Client: Which surface of the target does this nanobody cover?

Consultant: A mostly helical face, bordered by loops, on a putative pterin-4-alpha-carbinolamine dehydratase from Micromonosporaceae. All structures are modeled, and the effects on binding are estimates that no experiment has tested.

Client: Here are the sequences, each numbered sequentially rather than by an antibody scheme.

Target: MRALFTSRTKHDYLSDALTLLHGWTRDGEQIRRTLVMDDTQHAALTERVKVVADALRLRPDISRRDTETRIRVGHGDGEPLTEGEVLLAARIEDAYRAVTAD

Starting nanobody: QLQLVESGGGLVQAGGSLRLSCTASGFAFYLGWFRQGPGKEREFVASIRLLGGSTYYADSVKGRFTISRDNAKNTLYLQMNSLKSEDTAVYYCAAGDKVIDSDELEEEDFLYWGKGTRVTVSS

Predicted complex (target, then binder):
Amino acid sequence: MRALFTSRTKHDYLSDALTLLHGWTRDGEQIRRTLVMDDTQHAALTERVKVVADALRLRPDISRRDTETRIRVGHGDGEPLTEGEVLLAARIEDAYRAVTAD
Amino acid sequence: QLQLVESGGGLVQAGGSLRLSCTASGFAFYLGWFRQGPGKEREFVASIRLLGGSTYYADSVKGRFTISRDNAKNTLYLQMNSLKSEDTAVYYCAAGDKVIDSDELEEEDFLYWGKGTRVTVSS
Repeated sequence: MRALFTSRTKHDYLSDALTLLHGWTRDGEQIRRTLVMDDTQHAALTERVKVVADALRLRPDISRRDTETRIRVGHGDGEPLTEGEVLLAARIEDAYRAVTAD
Repeated sequence: QLQLVESGGGLVQAGGSLRLSCTASGFAFYLGWFRQGPGKEREFVASIRLLGGSTYYADSVKGRFTISRDNAKNTLYLQMNSLKSEDTAVYYCAAGDKVIDSDELEEEDFLYWGKGTRVTVSS
């Protein structure tokens, strides 16, 4: 059943990411999420995202602008999104829900 | 802990149709259906990858069953047509969240399991 020479067609996950992850928008070959949160929530989110990103061997770009936390996932240099990058974005949404729970 | 809740099981006549649903409490990167008939071992039925949407079916159900998903509702479906008595089983929803390079998923790759929903096909 599993052929040793089965090749997977390289898949562009950008369109899947935008379908699966409401709130994420396209920024070239990257996806971006903008969250409104206070400084305490931002710090907590950043720490949670760092743990998840390290486990996936990825480096998302997290920045703060006024009351907004901006997150970018993807390379930004023309390379298409990978499955792991879409997984990271999904885990970021999990972290966001945990940080904003009452 | 990803929670999976199946529904839609019941009694149906041979040749009939039934649609199973499975609601997931969080993101999974692949979902599938397994079944266990009376006195038999659990067997694979169908799977779907959420990224790319590729599907895979056991030979015994190809052409009769269709797996699909609604990502907005985080819900997996199994449309079962042309049902046979040998389709009688408890049907389990299963899921996993690993990055798997192969197109093929093994039962061992499914980490989370629902409690199952019973399907009985009468002749």

With that as the baseline, meaning the best design so far, what does R49Y do?

Consultant: It is predicted to be harmless but no help, so the baseline stays. CDR2 trades a positive charge for an aromatic ring. Neither this design nor the start docks reliably, so their contacts cannot be compared.

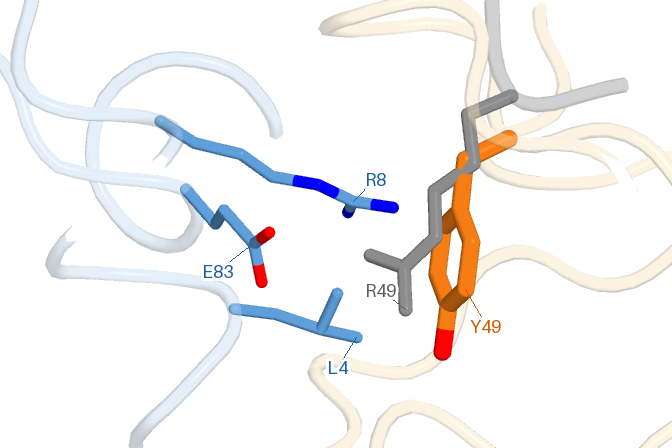
R49Y, with the old side chain gray, the new one orange, and target Leu4, Arg8 and Glu83 blue. Each close-up shows one of several predicted models, with close polar atoms joined by dashes; some don't hold up in repeat predictions, and the text doesn't count them.

Client: And V99Y/D103E/E104D in CDR3?

Consultant: That design underperforms in silico. A small branched side chain becomes a ring and two acids swap lengths, but there is no dependable pose to explain the loss.

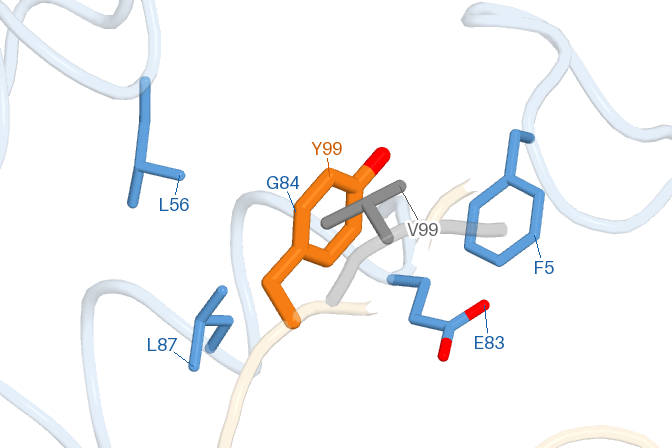
V99Y with target Phe5, Leu56, Glu83, Gly84 and Leu87.

Client: What about Y56F/S102A/E106D?

Consultant: It comes out about level by the score and is not kept. The binder sheds two hydroxyls and shortens an acid, and none of the new residues touches the target consistently.

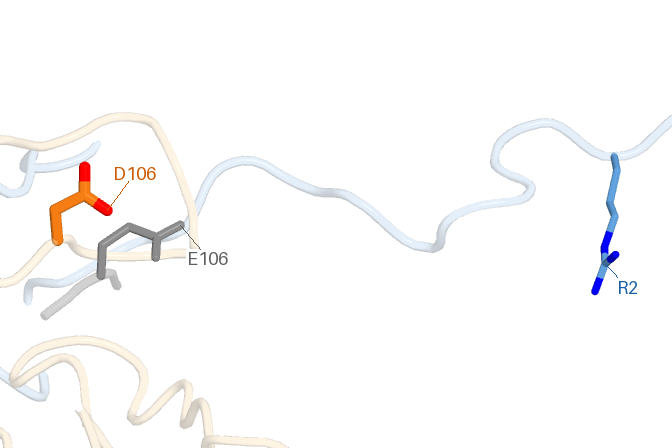
E106D with target Arg2.

Client: How does the charge reversal D101R fare?

Consultant: It is expected to hurt. This CDR3 position turns from acidic to basic, but with the binder's placement uncertain, no particular repulsion can be blamed.

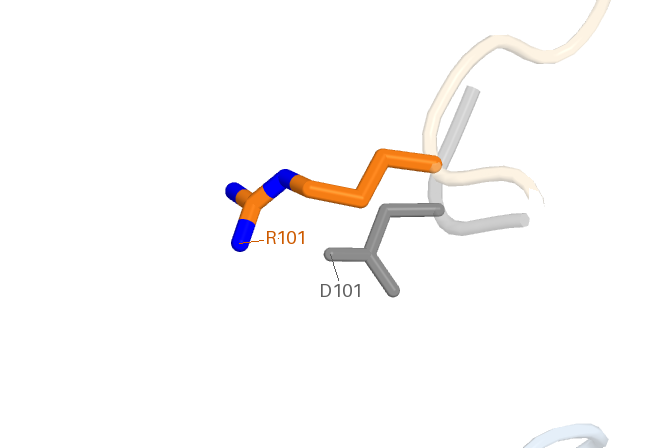
D101R, with the old binder laid onto the new pose and no target residue near enough to draw.

Client: And F27V/D101Y/E104Q?

Consultant: It is inferior by the score. CDR1 loses a ring while CDR3 loses two negative charges. The docking stays unresolved, and the effects cannot be separated.

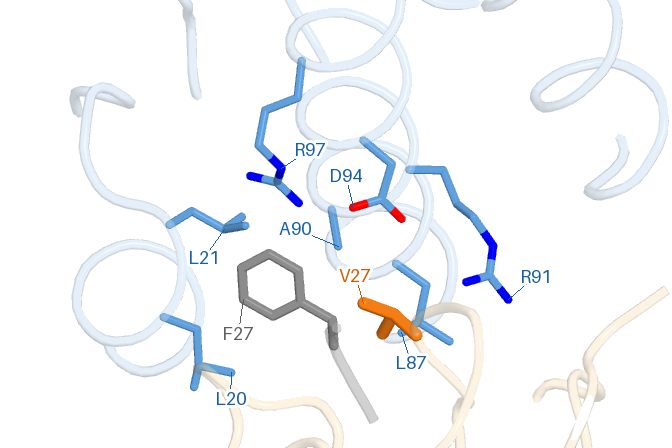
F27V with target residues including Leu20, Leu21, Leu87 and Ala90.

Client: What comes of G52D/V99W/S102L?

Consultant: The combination is predicted to be harmful. It replaces a flexible CDR2 glycine with an acid and adds hydrophobic bulk to CDR3, though no reliable contacts show which matters.

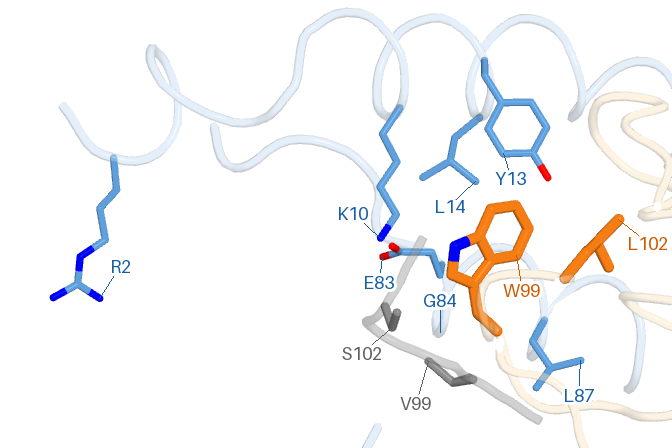
V99W/S102L with target residues including Tyr13, Glu83 and Leu87.

Client: And L51F/G52N/I100W?

Consultant: This design underperforms in silico, leaving the start as the baseline. All three residues grow, yet the binder still finds no convincing position, so the cause remains open.

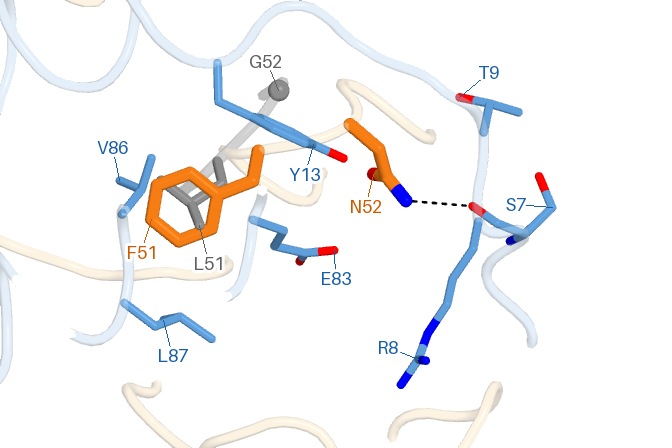
L51F/G52N with target residues including Tyr13, Glu83 and Val86.

Client: What does L31M/L50R/L111V do?

Consultant: It outperforms the start in silico and becomes the baseline. The binder now takes a defined pose, with its Arg50 against target Leu20. Met31, at the end of CDR1, and Val111, at the base of CDR3, make no lasting target contact, so any contribution from them is probably indirect, perhaps through loop shape.

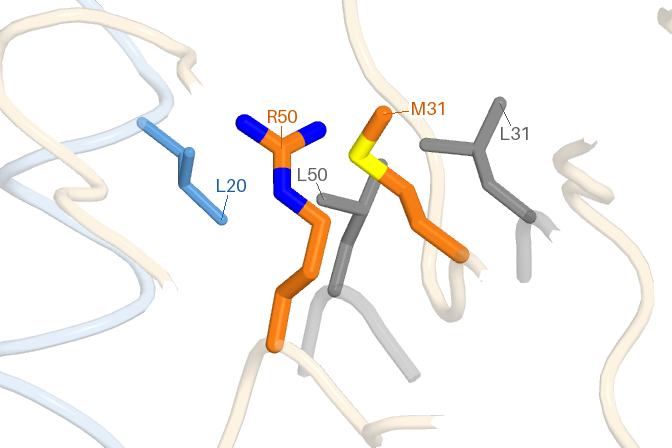
L31M/L50R with target Leu20.

Client: On that baseline, how does L51Y do?

Consultant: It is predicted to destabilize the complex severely. Binder Leu51 nestles among target Tyr13, Asp16, Ala17 and Val86, and with tyrosine the defined pose disappears. A rigid ring with a hydroxyl probably fits poorly between these helices.

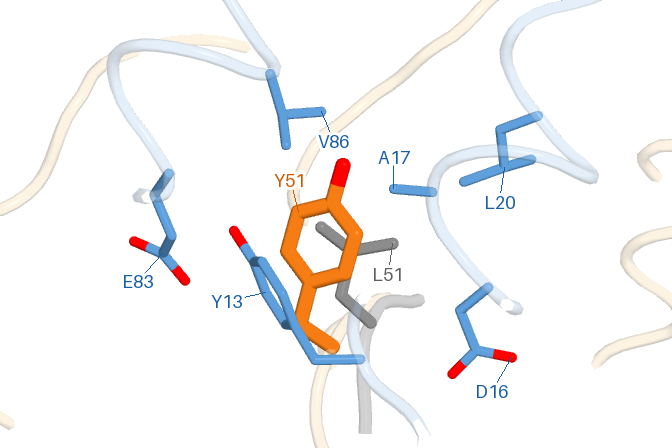
L51Y laid onto the baseline pose, with target residues including Tyr13, Asp16, Ala17 and Val86.

Client: And R50L, which restores the starting residue?

Consultant: It is expected to help and is carried forward. Like arginine, leucine lies against target Leu20, but it brings no charge to that nonpolar contact, which may explain the gain. Binder Phe27 also picks up target Leu21, binder Leu51 reaches target Leu20, and framework Asn71 hydrogen-bonds to target Asp16. Only L31M/L111V now separates the baseline from the start, so that pair accounts for the advantage over it.

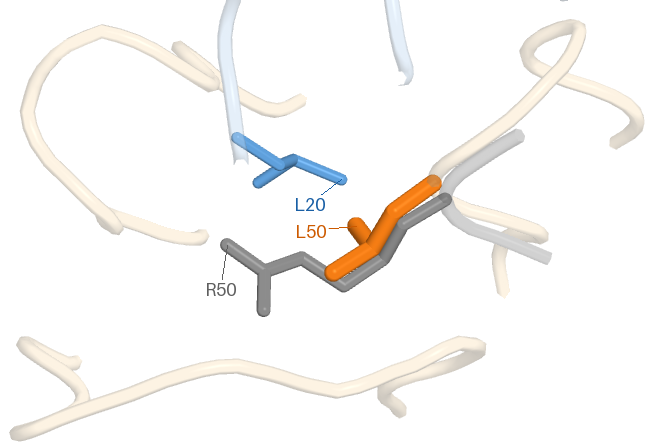
R50L with target Leu20.

Client: What happens with L50F/L51F/D97R?

Consultant: The design is far inferior by the score and no longer docks reliably. In the baseline, both leucines touch target Leu20, and binder Asp97 forms a salt bridge with target Arg91. Two rings may crowd the helix, while arginine would set positive against positive. Either could contribute.

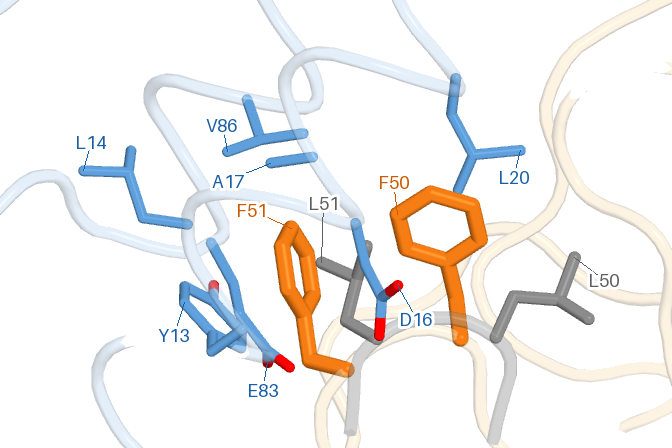
L50F/L51F laid onto the baseline pose, with target residues including Tyr13, Asp16, Ala17 and Leu20.

Client: How about F27Y?

Consultant: It is predicted to be very harmful. Binder Phe27 rests on a hydrophobic patch of target Leu20, Leu21, Val86 and Ala90, whereas the tyrosine design has no trustworthy pose. The added hydroxyl may lack room, or give up water without finding a hydrogen-bond partner.

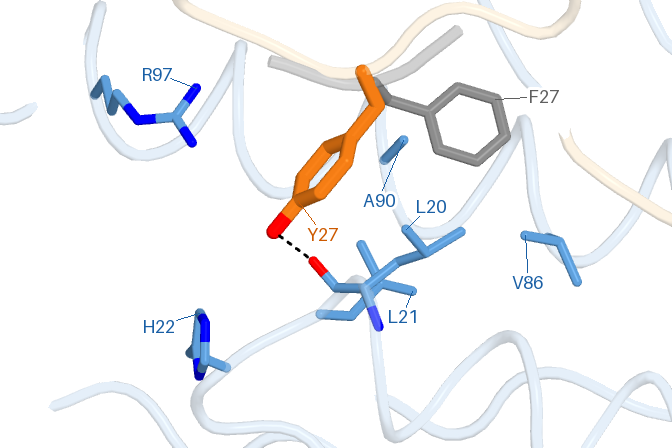
F27Y with target residues including Leu20, Leu21, Val86 and Ala90.

Client: And A28S/M31T/L50T?

Consultant: It underperforms badly in silico, and the docking becomes uncertain. Beforehand, binder Ala28 grazes target Leu20, binder Leu50 leans on it, and binder Met31 has no regular target partner. Three small polar side chains might erode both that nonpolar contact and the loops' support.

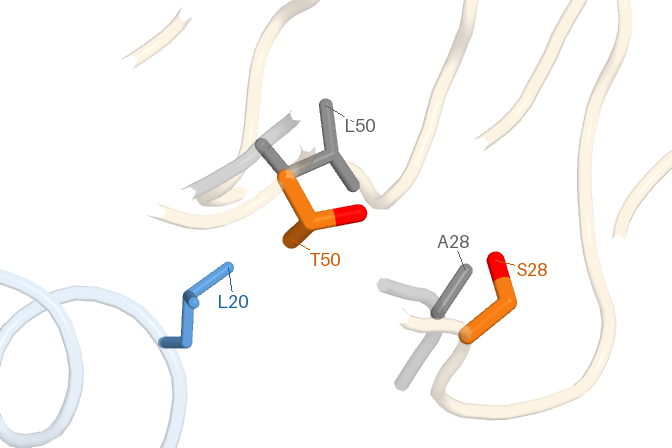
A28S/L50T with target Leu20.

Client: What is the prediction for L51I/G53Y/I100S?

Consultant: The set is expected to hurt. Binder Ile51 keeps target Tyr13 and Ala17 but exchanges Asp16 and Leu20 for Val86. Binder positions 53 and 100 still only brush target Asp16 and Glu83, respectively. The pose shifts, bringing binder Val99 onto target Leu87, but target Asp16 loses its salt bridge to binder Arg69 and its hydrogen bond to binder Asn71. Those polar losses may outweigh the new packing.

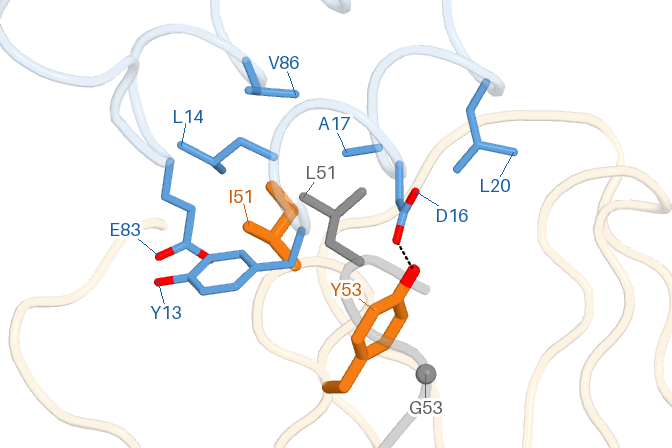
L51I/G53Y with target residues including Tyr13, Asp16, Ala17 and Val86.

Client: And L51Y, now with leucine at binder position 50?

Consultant: Again it is predicted to destabilize the complex greatly. Leucine's contacts with target Tyr13, Asp16, Ala17 and Leu20 give way to an unresolved pose. The same result beside either neighbor suggests that tyrosine itself is the trouble.

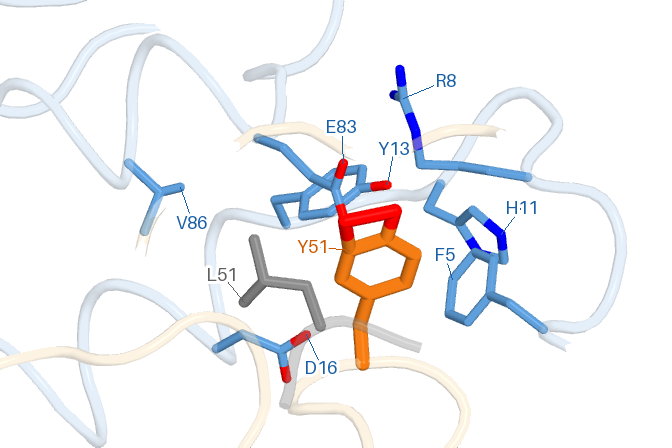
L51Y with target residues including Tyr13, Asp16, Glu83 and Val86.

Client: What does F29L do in CDR1?

Consultant: It outperforms the baseline by a wide margin in silico and replaces it. Binder Phe29 touches target Glu83, Val86 and Leu87, while leucine keeps only Leu87. As the pose shifts, binder Arg49 forms a salt bridge with target Glu83, binder Phe27 adds target Leu87, and binder Leu51 gains target Val86 while leaving Leu20. Binder Asn71 loses its hydrogen bond to target Asp16. The smaller side chain plausibly lets its neighbors settle into a better fit.

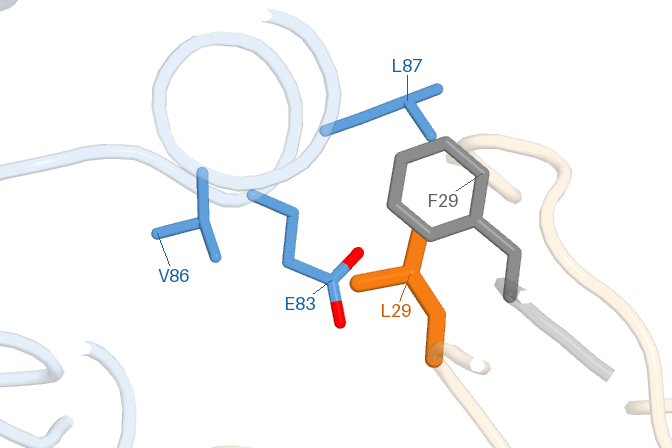
F29L with target Glu83, Val86 and Leu87.

Client: And L51M?

Consultant: Methionine is inferior by the score, so leucine stays. Both touch target Tyr13, Asp16, Glu83 and Val86, but methionine contacts Leu20 instead of Ala17. Its flexible, unbranched chain may fill the space less snugly.

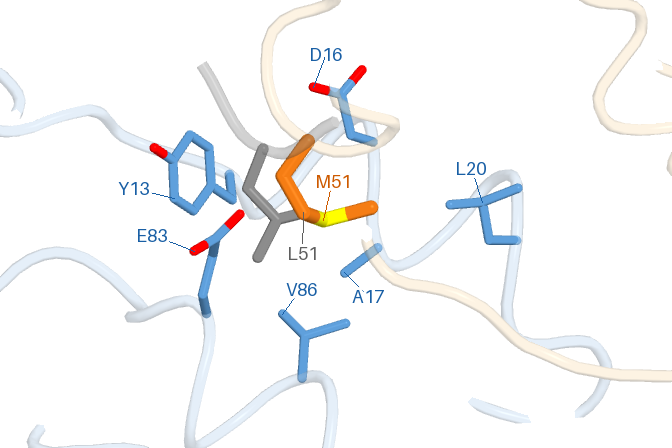
L51M with target Tyr13, Asp16, Ala17, Leu20, Glu83 and Val86.

Client: How does D103L compare?

Consultant: It is predicted to be harmless, with no real gain, and is not adopted. Binder Asp103 only skims target Thr6, and leucine finds no consistent partner, suggesting that this position is peripheral.

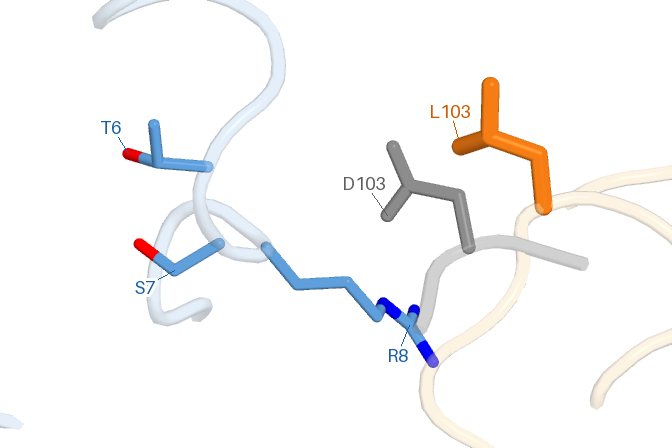
D103L with target Thr6, Ser7 and Arg8.

Client: Which design is best overall?

Consultant: The one carrying F29L/L31M/L111V, which far outperforms the start in silico and has a confidently modeled interface.

Final nanobody: QLQLVESGGGLVQAGGSLRLSCTASGFALYMGWFRQGPGKEREFVASIRLLGGSTYYADSVKGRFTISRDNAKNTLYLQMNSLKSEDTAVYYCAAGDKVIDSDELEEEDFVYWGKGTRVTVSS

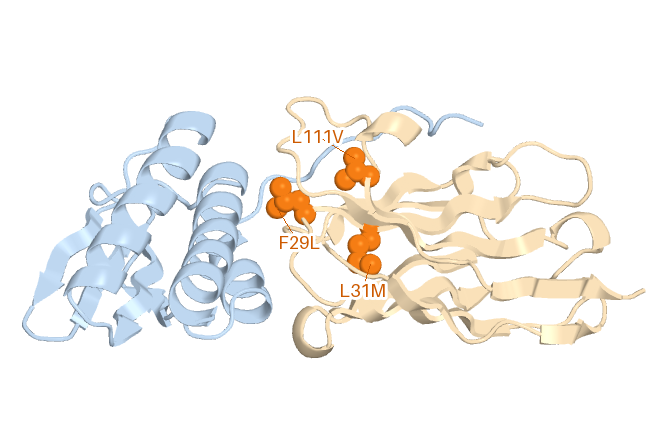
The final complex, with the target pale blue, the binder pale orange and the F29L/L31M/L111V side chains as orange spheres.

Client: So what does this target want from a binder?

Consultant: The predictions favor nonpolar side chains of well-matched size against its helices. On the binder, that means Phe27 on the patch around target Leu20 and Ala90, Leu29 rather than phenylalanine at target Leu87, and Leu51 between target Tyr13, Ala17 and Val86. They also favor leucine over arginine at binder position 50, with the Met31 and Val111 pair probably giving indirect support.

Around that center, the modeled binder pairs Arg49 with target Glu83, Arg69 with target Asp16, and Asp97 with target Arg91, although binder Arg49 also lies near the like charge of target Arg8. Binder Gly52 adds a backbone hydrogen bond to target Asp16, binder Asn71 rests on target Thr19 and Leu20, and binder Val99 meets target Glu83. The individual worth of these contacts is less certain.

The predictions argue most clearly against tyrosine at binder positions 27 and 51, and also against methionine at 51. Combined substitutions suggest caution about reversing binder Asp97 or disturbing the partners of target Asp16.